Q: The target is a Knr4/Smi1-like domain-containing protein from Bacteroidales.

Target sequence: MELEFNNKSESITAKDIADVERKNKFIFPQEIKSFLLANNGGQPNKTIYTQNSQDYVVDFFLPIKSTEFEDLTYSATITDLSDIIPNTVIPFAIDPFGNYFVFDKAEGKIYFLEMEEVALSLLASDFESFISSLKKE

Starting minibinder: MIVRALERRLVKMLKDVRANGGDPDLIKAMKDALKELKELENSNDYGSSDYQERFRFIRFQFRYLMRELLREKVRNKFRIKE

This is the structural model for those sequences.
Amino acid sequence: MELEFNNKSESITAKDIADVERKNKFIFPQEIKSFLLANNGGQPNKTIYTQNSQDYVVDFFLPIKSTEFEDLTYSATITDLSDIIPNTVIPFAIDPFGNYFVFDKAEGKIYFLEMEEVALSLLASDFESFISSLKKE
Amino acid sequence: MIVRALERRLVKMLKDVRANGGDPDLIKAMKDALKELKELENSNDYGSSDYQERFRFIRFQFRYLMRELLREKVRNKFRIKE
Repeated sequence: MELEFNNKSESITAKDIADVERKNKFIFPQEIKSFLLANNGGQPNKTIYTQNSQDYVVDFFLPIKSTEFEDLTYSATITDLSDIIPNTVIPFAIDPFGNYFVFDKAEGKIYFLEMEEVALSLLASDFESFISSLKKE
Repeated sequence: MIVRALERRLVKMLKDVRANGGDPDLIKAMKDALKELKELENSNDYGSSDYQERFRFIRFQFRYLMRELLREKVRNKFRIKE
């Protein structure tokens, strides 16, 4: 079953992505840009990432912009977390428990950011590997 | 299952905020979220779009509350504001 989404936000353009990059001073990995152009945020139908016998749950991918989910956009989320988390990572999704999935700016590696301790755990070498490993519950 | 896990975490967060300054606004917000979650559990309506929307709102509120608790922990451990 391919990856599908509920509650996607409105269609976006490459300019919308570039505006976020400029405002927040980072560059999206190409595979994330392609993903966003096809799916501006939303809830995936495959939610489970498993590593080392531990399950991580993906709740919602962040939209580039959204009239319905304004507080969940990349820019809003980066601003909200700017005084808490390292500036070397960018959030791209949330779990159901207030934690984040992030990519590092330097190499595009995927981490889980646990907010209770502000701890990073490496999940995948890149976004494509992370996405392709998602499973149904 | 996620609903019950979220309930357990919210109860834990209430204990944490009380141990870390006891901000009454944050406690009230957490209690309100817990009440909403319990009402949602009791609705037995979990297939409807209304249930899913309300549950999503609670998860988003939980994210906000976790962030605010973390800020409060930092402020209370290293109080240096003037």

All structures and binding outcomes here are computed predictions, not measurements.

Q: Do the binder mutations F62Q and R71Y help or harm binding?

A: They are predicted to harm it greatly. In the parent, helix 3 sets F62 against the target's F97 and G98, while R71 forms a salt bridge with the target's D83. Losing both a hydrophobic ring and a positive charge may be too much, but no reliable pose emerges to show this.

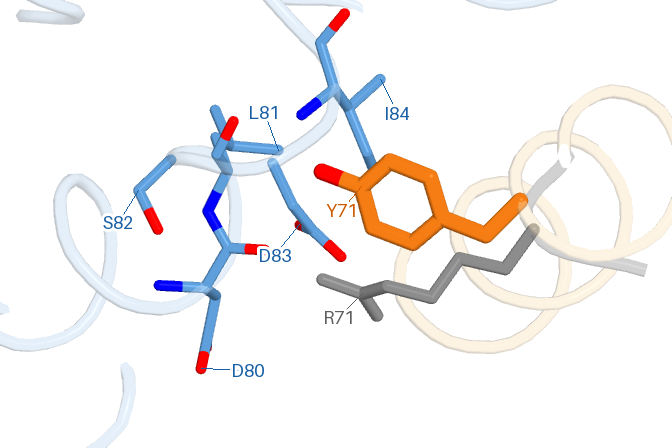
R71Y laid onto the parent's pose near target D80, D83 and I84, with the old side chain gray, the new orange and target residues blue. Dashes in these pictures mark polar contacts in a single prediction; some don't hold up in repeat predictions, and the text doesn't count them.

Q: Should R59K with R71I be considered a gain-of-binding design?

A: No, it loses predicted binding. Binder K59 keeps the salt bridge to target D59. Isoleucine at 71 still touches target I84 but gives up the D83 salt bridge and a hydrogen bond to the D80 backbone, a plausible source of the loss.

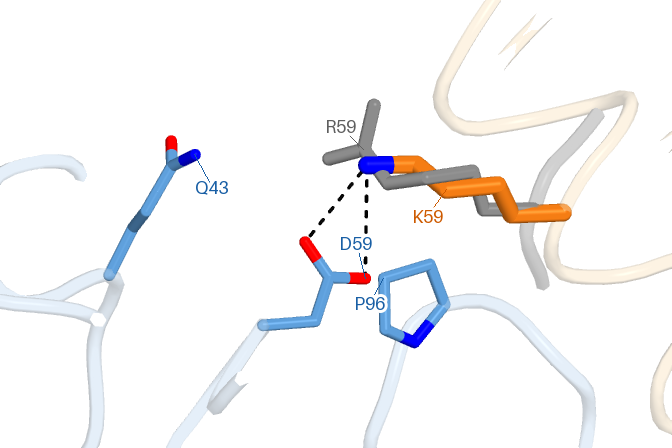
R59K beside target Q43, D59 and P96.

Q: What is the net effect of I2M and L6M?

A: A large predicted loss, with no dependable pose. In helix 1 of the parent, I2 and L6 both rest on the target's F97, and I2 also meets its P96. Flexible methionines may fit there less snugly than branched side chains.

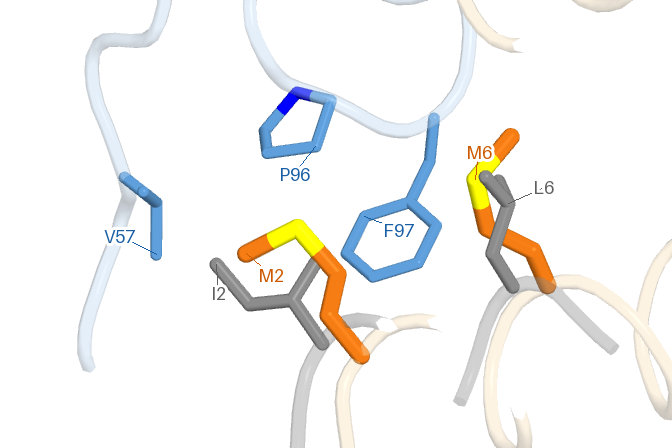
I2M and L6M near target V57, P96 and F97.

Q: Suppose R56F and R63K are introduced. What happens?

A: Binding is expected to weaken sharply. Binder F56 adds the target's Q43 and F69 to its contact with target F60. Lysine at 63 meets target L72 and I94 but lacks arginine's hydrogen bonds to Y100 and the D71 backbone. Either mutation could be responsible.

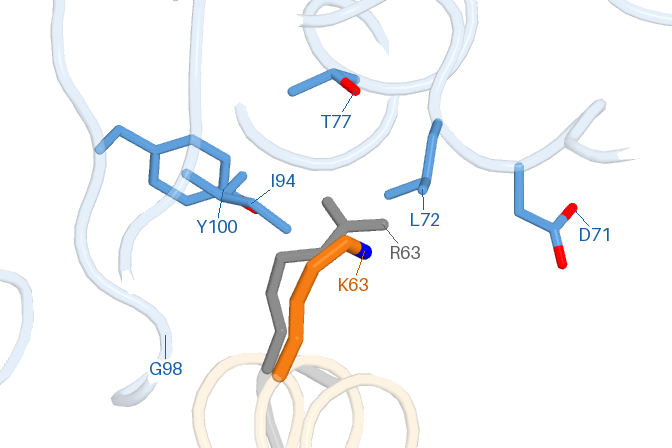
R63K among target D71, L72, I94 and Y100.

Q: Can A5R with R67I be regarded as beneficial?

A: Yes, the prediction improves, and this design becomes the parent. Binder R5 lies against target F97, as alanine did. I67 trades a salt bridge with target D80 for nonpolar contact with L81, and binder R63 takes up D80 instead. That division of labor may help, though the two mutations share the credit.

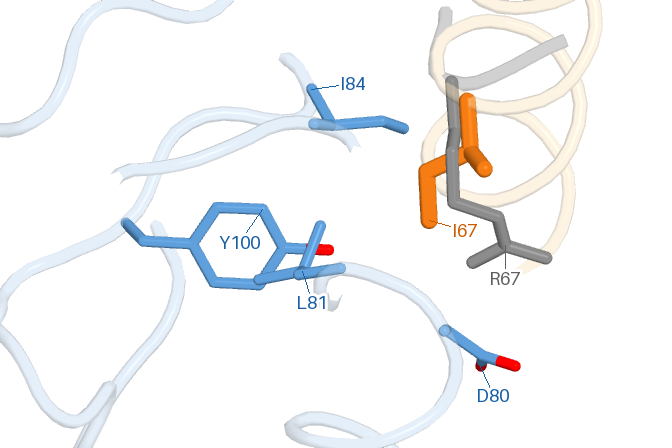
R67I beside target D80, L81 and I84.

Q: Following I2M and Y64D, how does the binder compare with the parent?

A: It is predicted to bind comparably. Methionine preserves the contacts with target P96 and F97. Binder Y64 rested on target D71, whereas aspartate puts a like charge nearby, apparently at little cost. Since I2M is tolerated here, L6M looks the likelier culprit earlier.

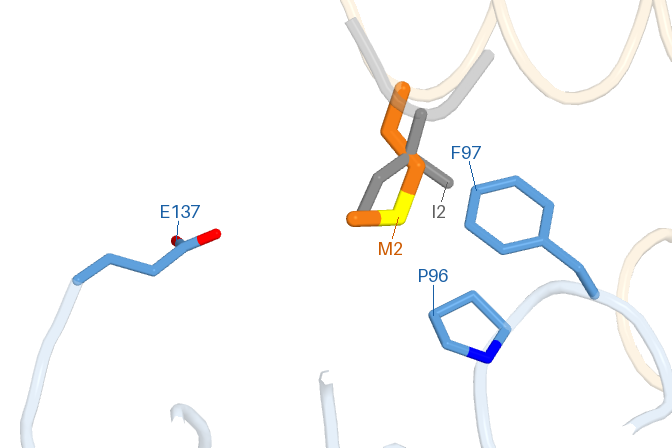
I2M next to target P96 and F97.

Q: Do L6E and K12L help or harm?

A: Predicted binding suffers badly, and no pose is trustworthy. Glutamate puts a charge where leucine touched the target's F97 ring, and K12L removes a salt bridge to target E116. Both could matter.

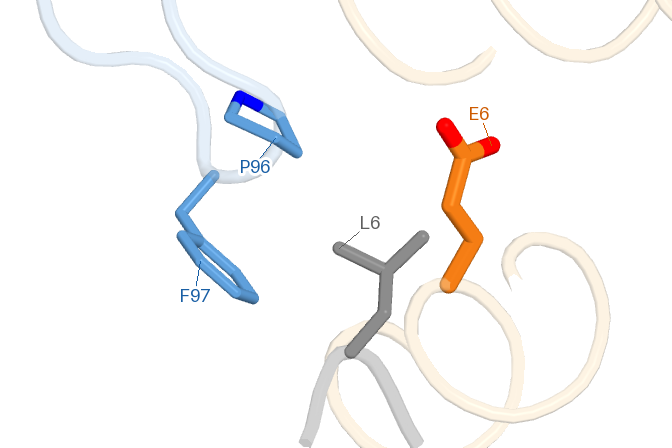
L6E near target P96 and F97.

Q: Does K12D with R56P gain binding?

A: No, the modelled loss is large, without a credible pose. Aspartate might repel target E116, which lysine attracted. Proline replaces an arginine lying against target F60 and could distort helix 3.

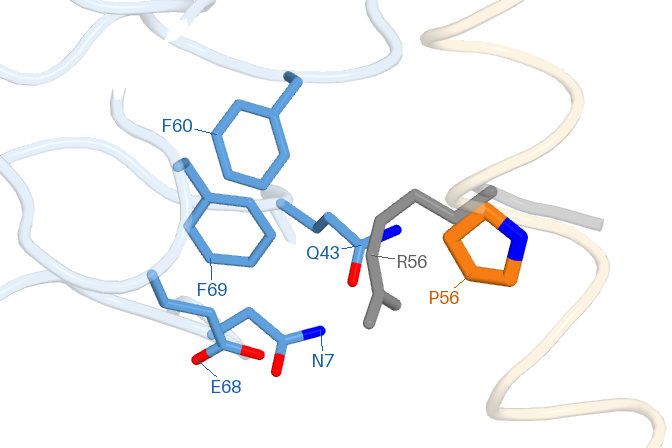
R56P near target Q43, F60 and F69.

Q: What is the net result of F62L and R63Y?

A: A steep drop in predicted binding. Binder L62 still meets target F97 and G98. Tyrosine at 63 gains a hydrogen bond to the target's D95 backbone but loses those to T77 and Y100, along with the D80 salt bridge and the L72 contact. A rigid, uncharged ring may suit this partly acidic site poorly.

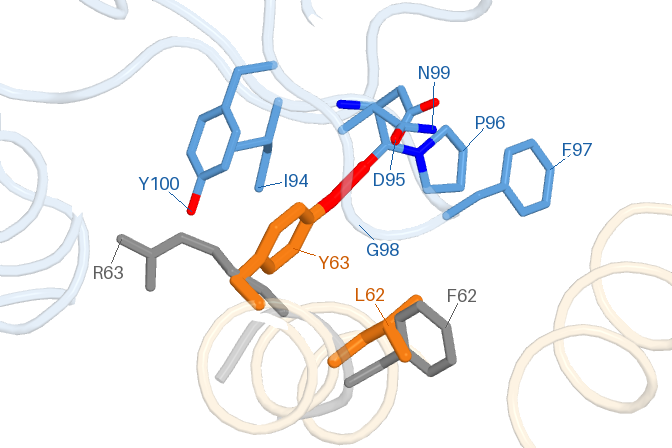
R63Y and F62L along target I94 to Y100.

Q: What would K12R and R59E do?

A: They would probably weaken binding severely, and the pose is uncertain. K12R keeps a positive charge for target E116. R59E reverses the charge facing target D59, making repulsion the more natural explanation.

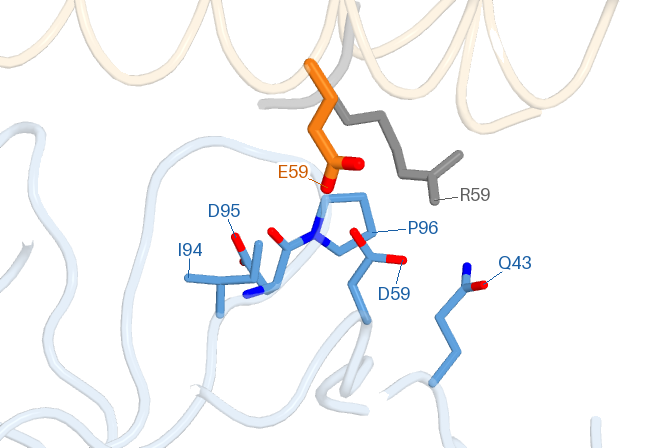
R59E near target D59 and P96.

Q: Are R56G and R59K beneficial?

A: No, they are predicted to be highly detrimental. Binder K59 retains the bridge to target D59, but glycine at 56 makes no lasting contact. The binder's F60 also loses the target's F60, F69 and L72, suggesting that this hydrophobic anchor has loosened.

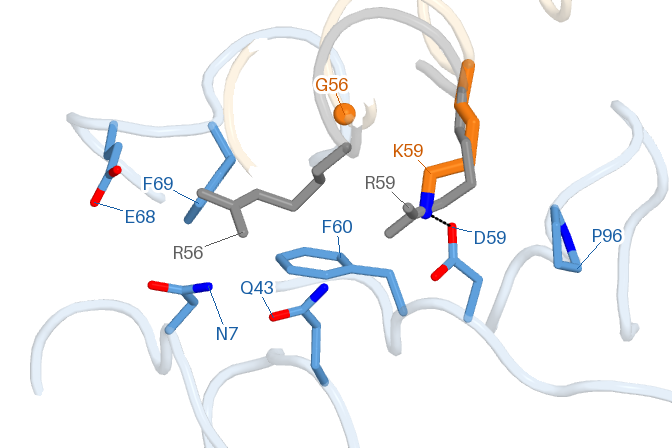
R59K and R56G near target D59, F60, F69 and P96.

Q: How does the design with I67E and R71Y compare?

A: Its computed binding is far worse, with no convincing pose. Glutamate replaces the nonpolar partner of target L81, close to acidic D80, while tyrosine cannot form the salt bridge to D83. Both seem poor matches for an acidic helix.

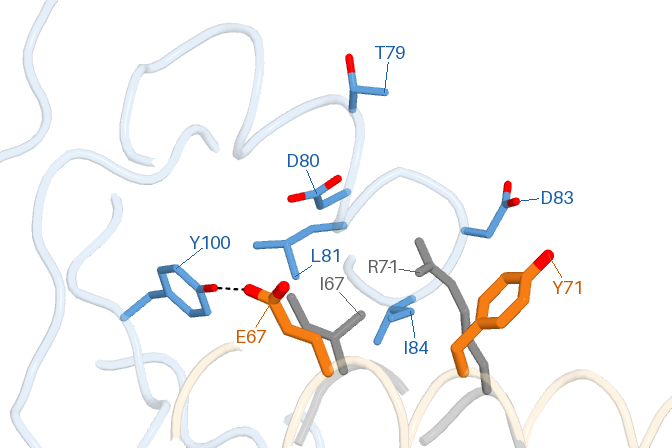
I67E and R71Y beside target D80, L81 and D83.

Q: Do R5K and I67K help or harm?

A: They harm predicted binding. Binder K5 stays on target F97. K67 keeps L81 and adds a salt bridge to target D80 and a hydrogen bond to Y100, but binder R63 loses both those bonds and turns to target D95. The two positive side chains may be competing.

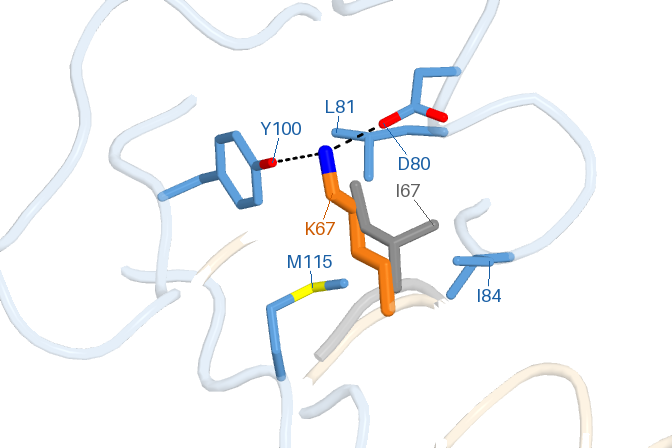
I67K among target D80, L81, I84 and Y100.

Q: Is I2L with R5K a gain?

A: No, it is predicted to be neutral. Binder L2 still covers target P96 and F97, and K5 still touches F97, as expected of conservative swaps. This points toward I67K as the cause of the previous loss.

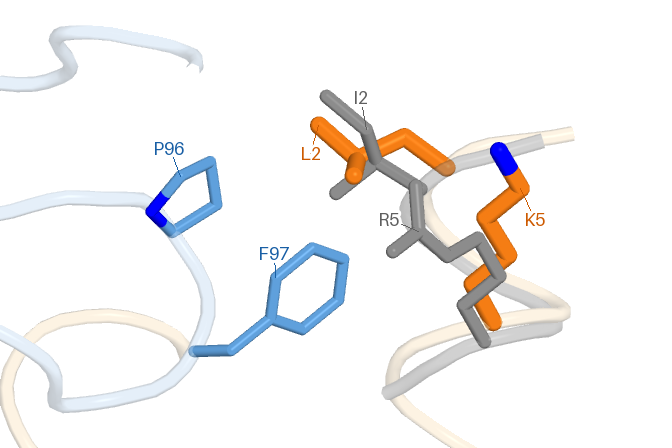
I2L and R5K against target P96 and F97.

Q: What is the net effect of R9K and F57R?

A: A predicted gain, making this the new parent. Binder R9 only grazed target F97 and E116. Lysine settles against the ring and takes over the E116 salt bridge from binder K12. Elsewhere, binder Y64 gains a hydrogen bond to target D80 as R63 releases it. Binder position 57 has no persistent contact before or after, so the contacts cannot explain any contribution it makes.

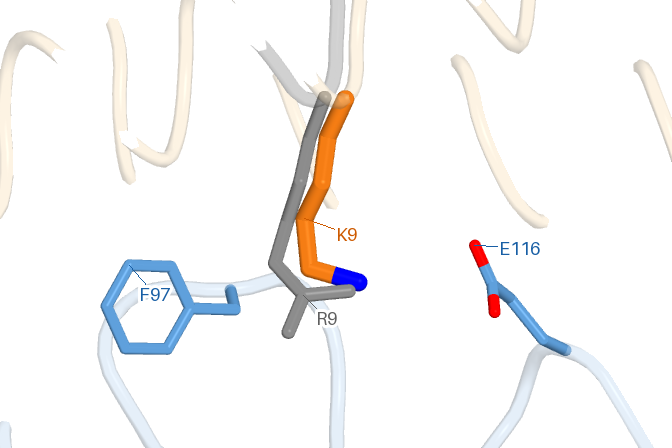
R9K beside target F97 and E116.

Q: Suppose R5N and R59E go in?

A: Binding would likely fall drastically, and no reliable pose is found. Asparagine offers target F97 less nonpolar surface than arginine. Glutamate again faces target D59, strengthening the suspicion of charge repulsion.

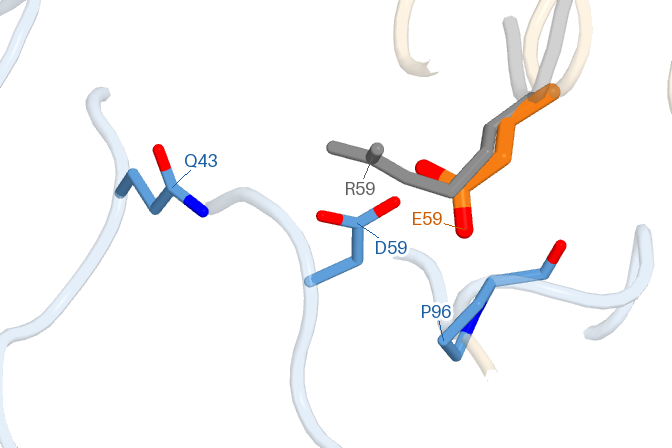
R59E laid onto the parent's pose near target Q43, D59 and P96.

Q: Can R63K with L70V be called beneficial?

A: No, it is inconsequential in the prediction. Binder K63 keeps target L72 and exchanges I94 and G98 for Y100. V70 holds target M115 and adds I84. Lysine is thus tolerated at 63 here, which casts suspicion on R56F earlier, although the parent differed.

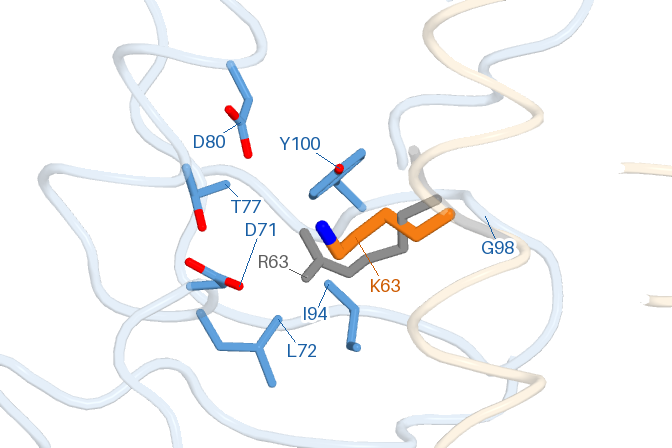
R63K among target L72, I94, G98 and Y100.

Q: After I2L and R59S, how does binding compare?

A: It is modelled as about equal. Binder L2 keeps target F97 but leaves P96. Serine gives up the salt bridge to target D59 and hydrogen-bonds to the P96 backbone, while binder F55 also comes against P96. The bridge therefore seems replaceable.

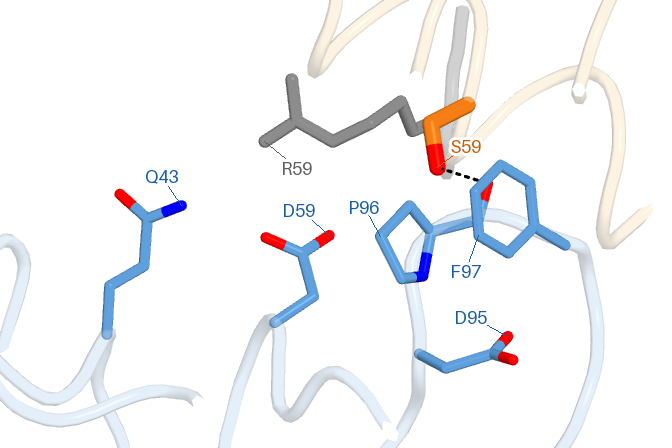
R59S near target D59 and P96.

Q: Do R5H and R63F help or harm?

A: They do major harm to predicted binding. Binder H5 remains on target F97. Phenylalanine at 63 leaves target L72 for N99 and Y100, and binder Y64 loses its hold on target D71 and D80. As with tyrosine, a ring at 63 may be too bulky or rigid.

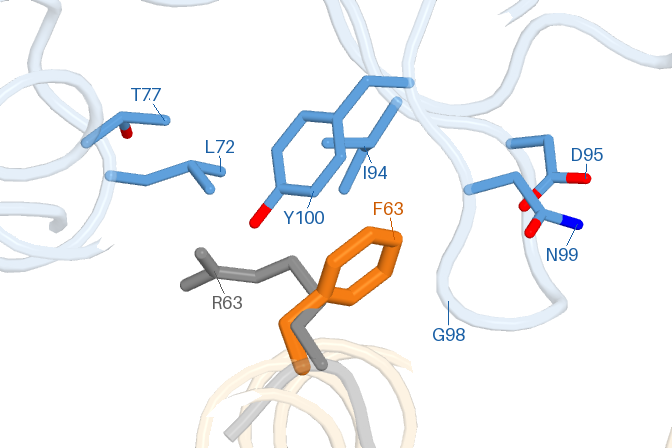
R63F near target L72, I94, N99 and Y100.

Q: Which design is best overall?

A: The one carrying A5R, R9K, F57R and R67I, which has a confidently modelled interface and is predicted to bind better than the start.

Final sequence: MIVRRLERKLVKMLKDVRANGGDPDLIKAMKDALKELKELENSNDYGSSDYQERFRRIRFQFRYLMIELLREKVRNKFRIKE

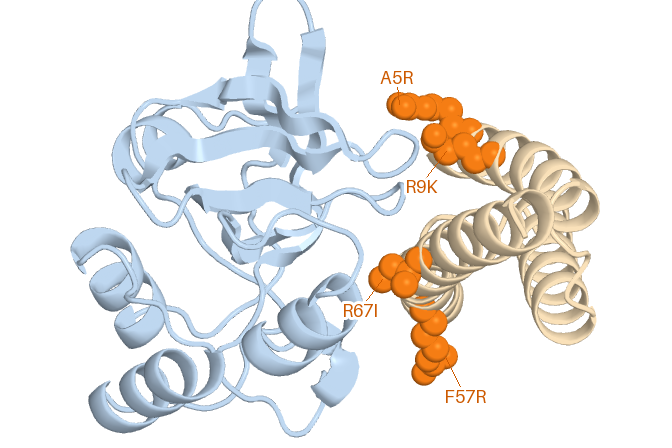
The whole final complex, with the target pale blue, the binder pale orange and side chains that differ from the start as orange spheres.

Q: What does this target want from a binder?

A: The predictions favor hydrophobic cover for the target's P96 and F97 loop, supplied by binder I2, L6 and F62, with long side chains at 5 and a lysine at 9 that also reaches target E116. Along helix 3, binder F60 anchors against the target's F60, F69, L72 and I94, with R56 alongside. Nonpolar binder residues at 67 and 70 suit target L81, I84 and M115. Around these, the predictions favor arginine or lysine at binder 63, arginine at 71 for target D83, and arginine or serine at 59.

They argue against glutamate at binder 6, 59 or 67, lysine at 67, aromatic rings at 63, and replacing L6, R56 or R71. Every mutation came paired with another, so these preferences remain inferences.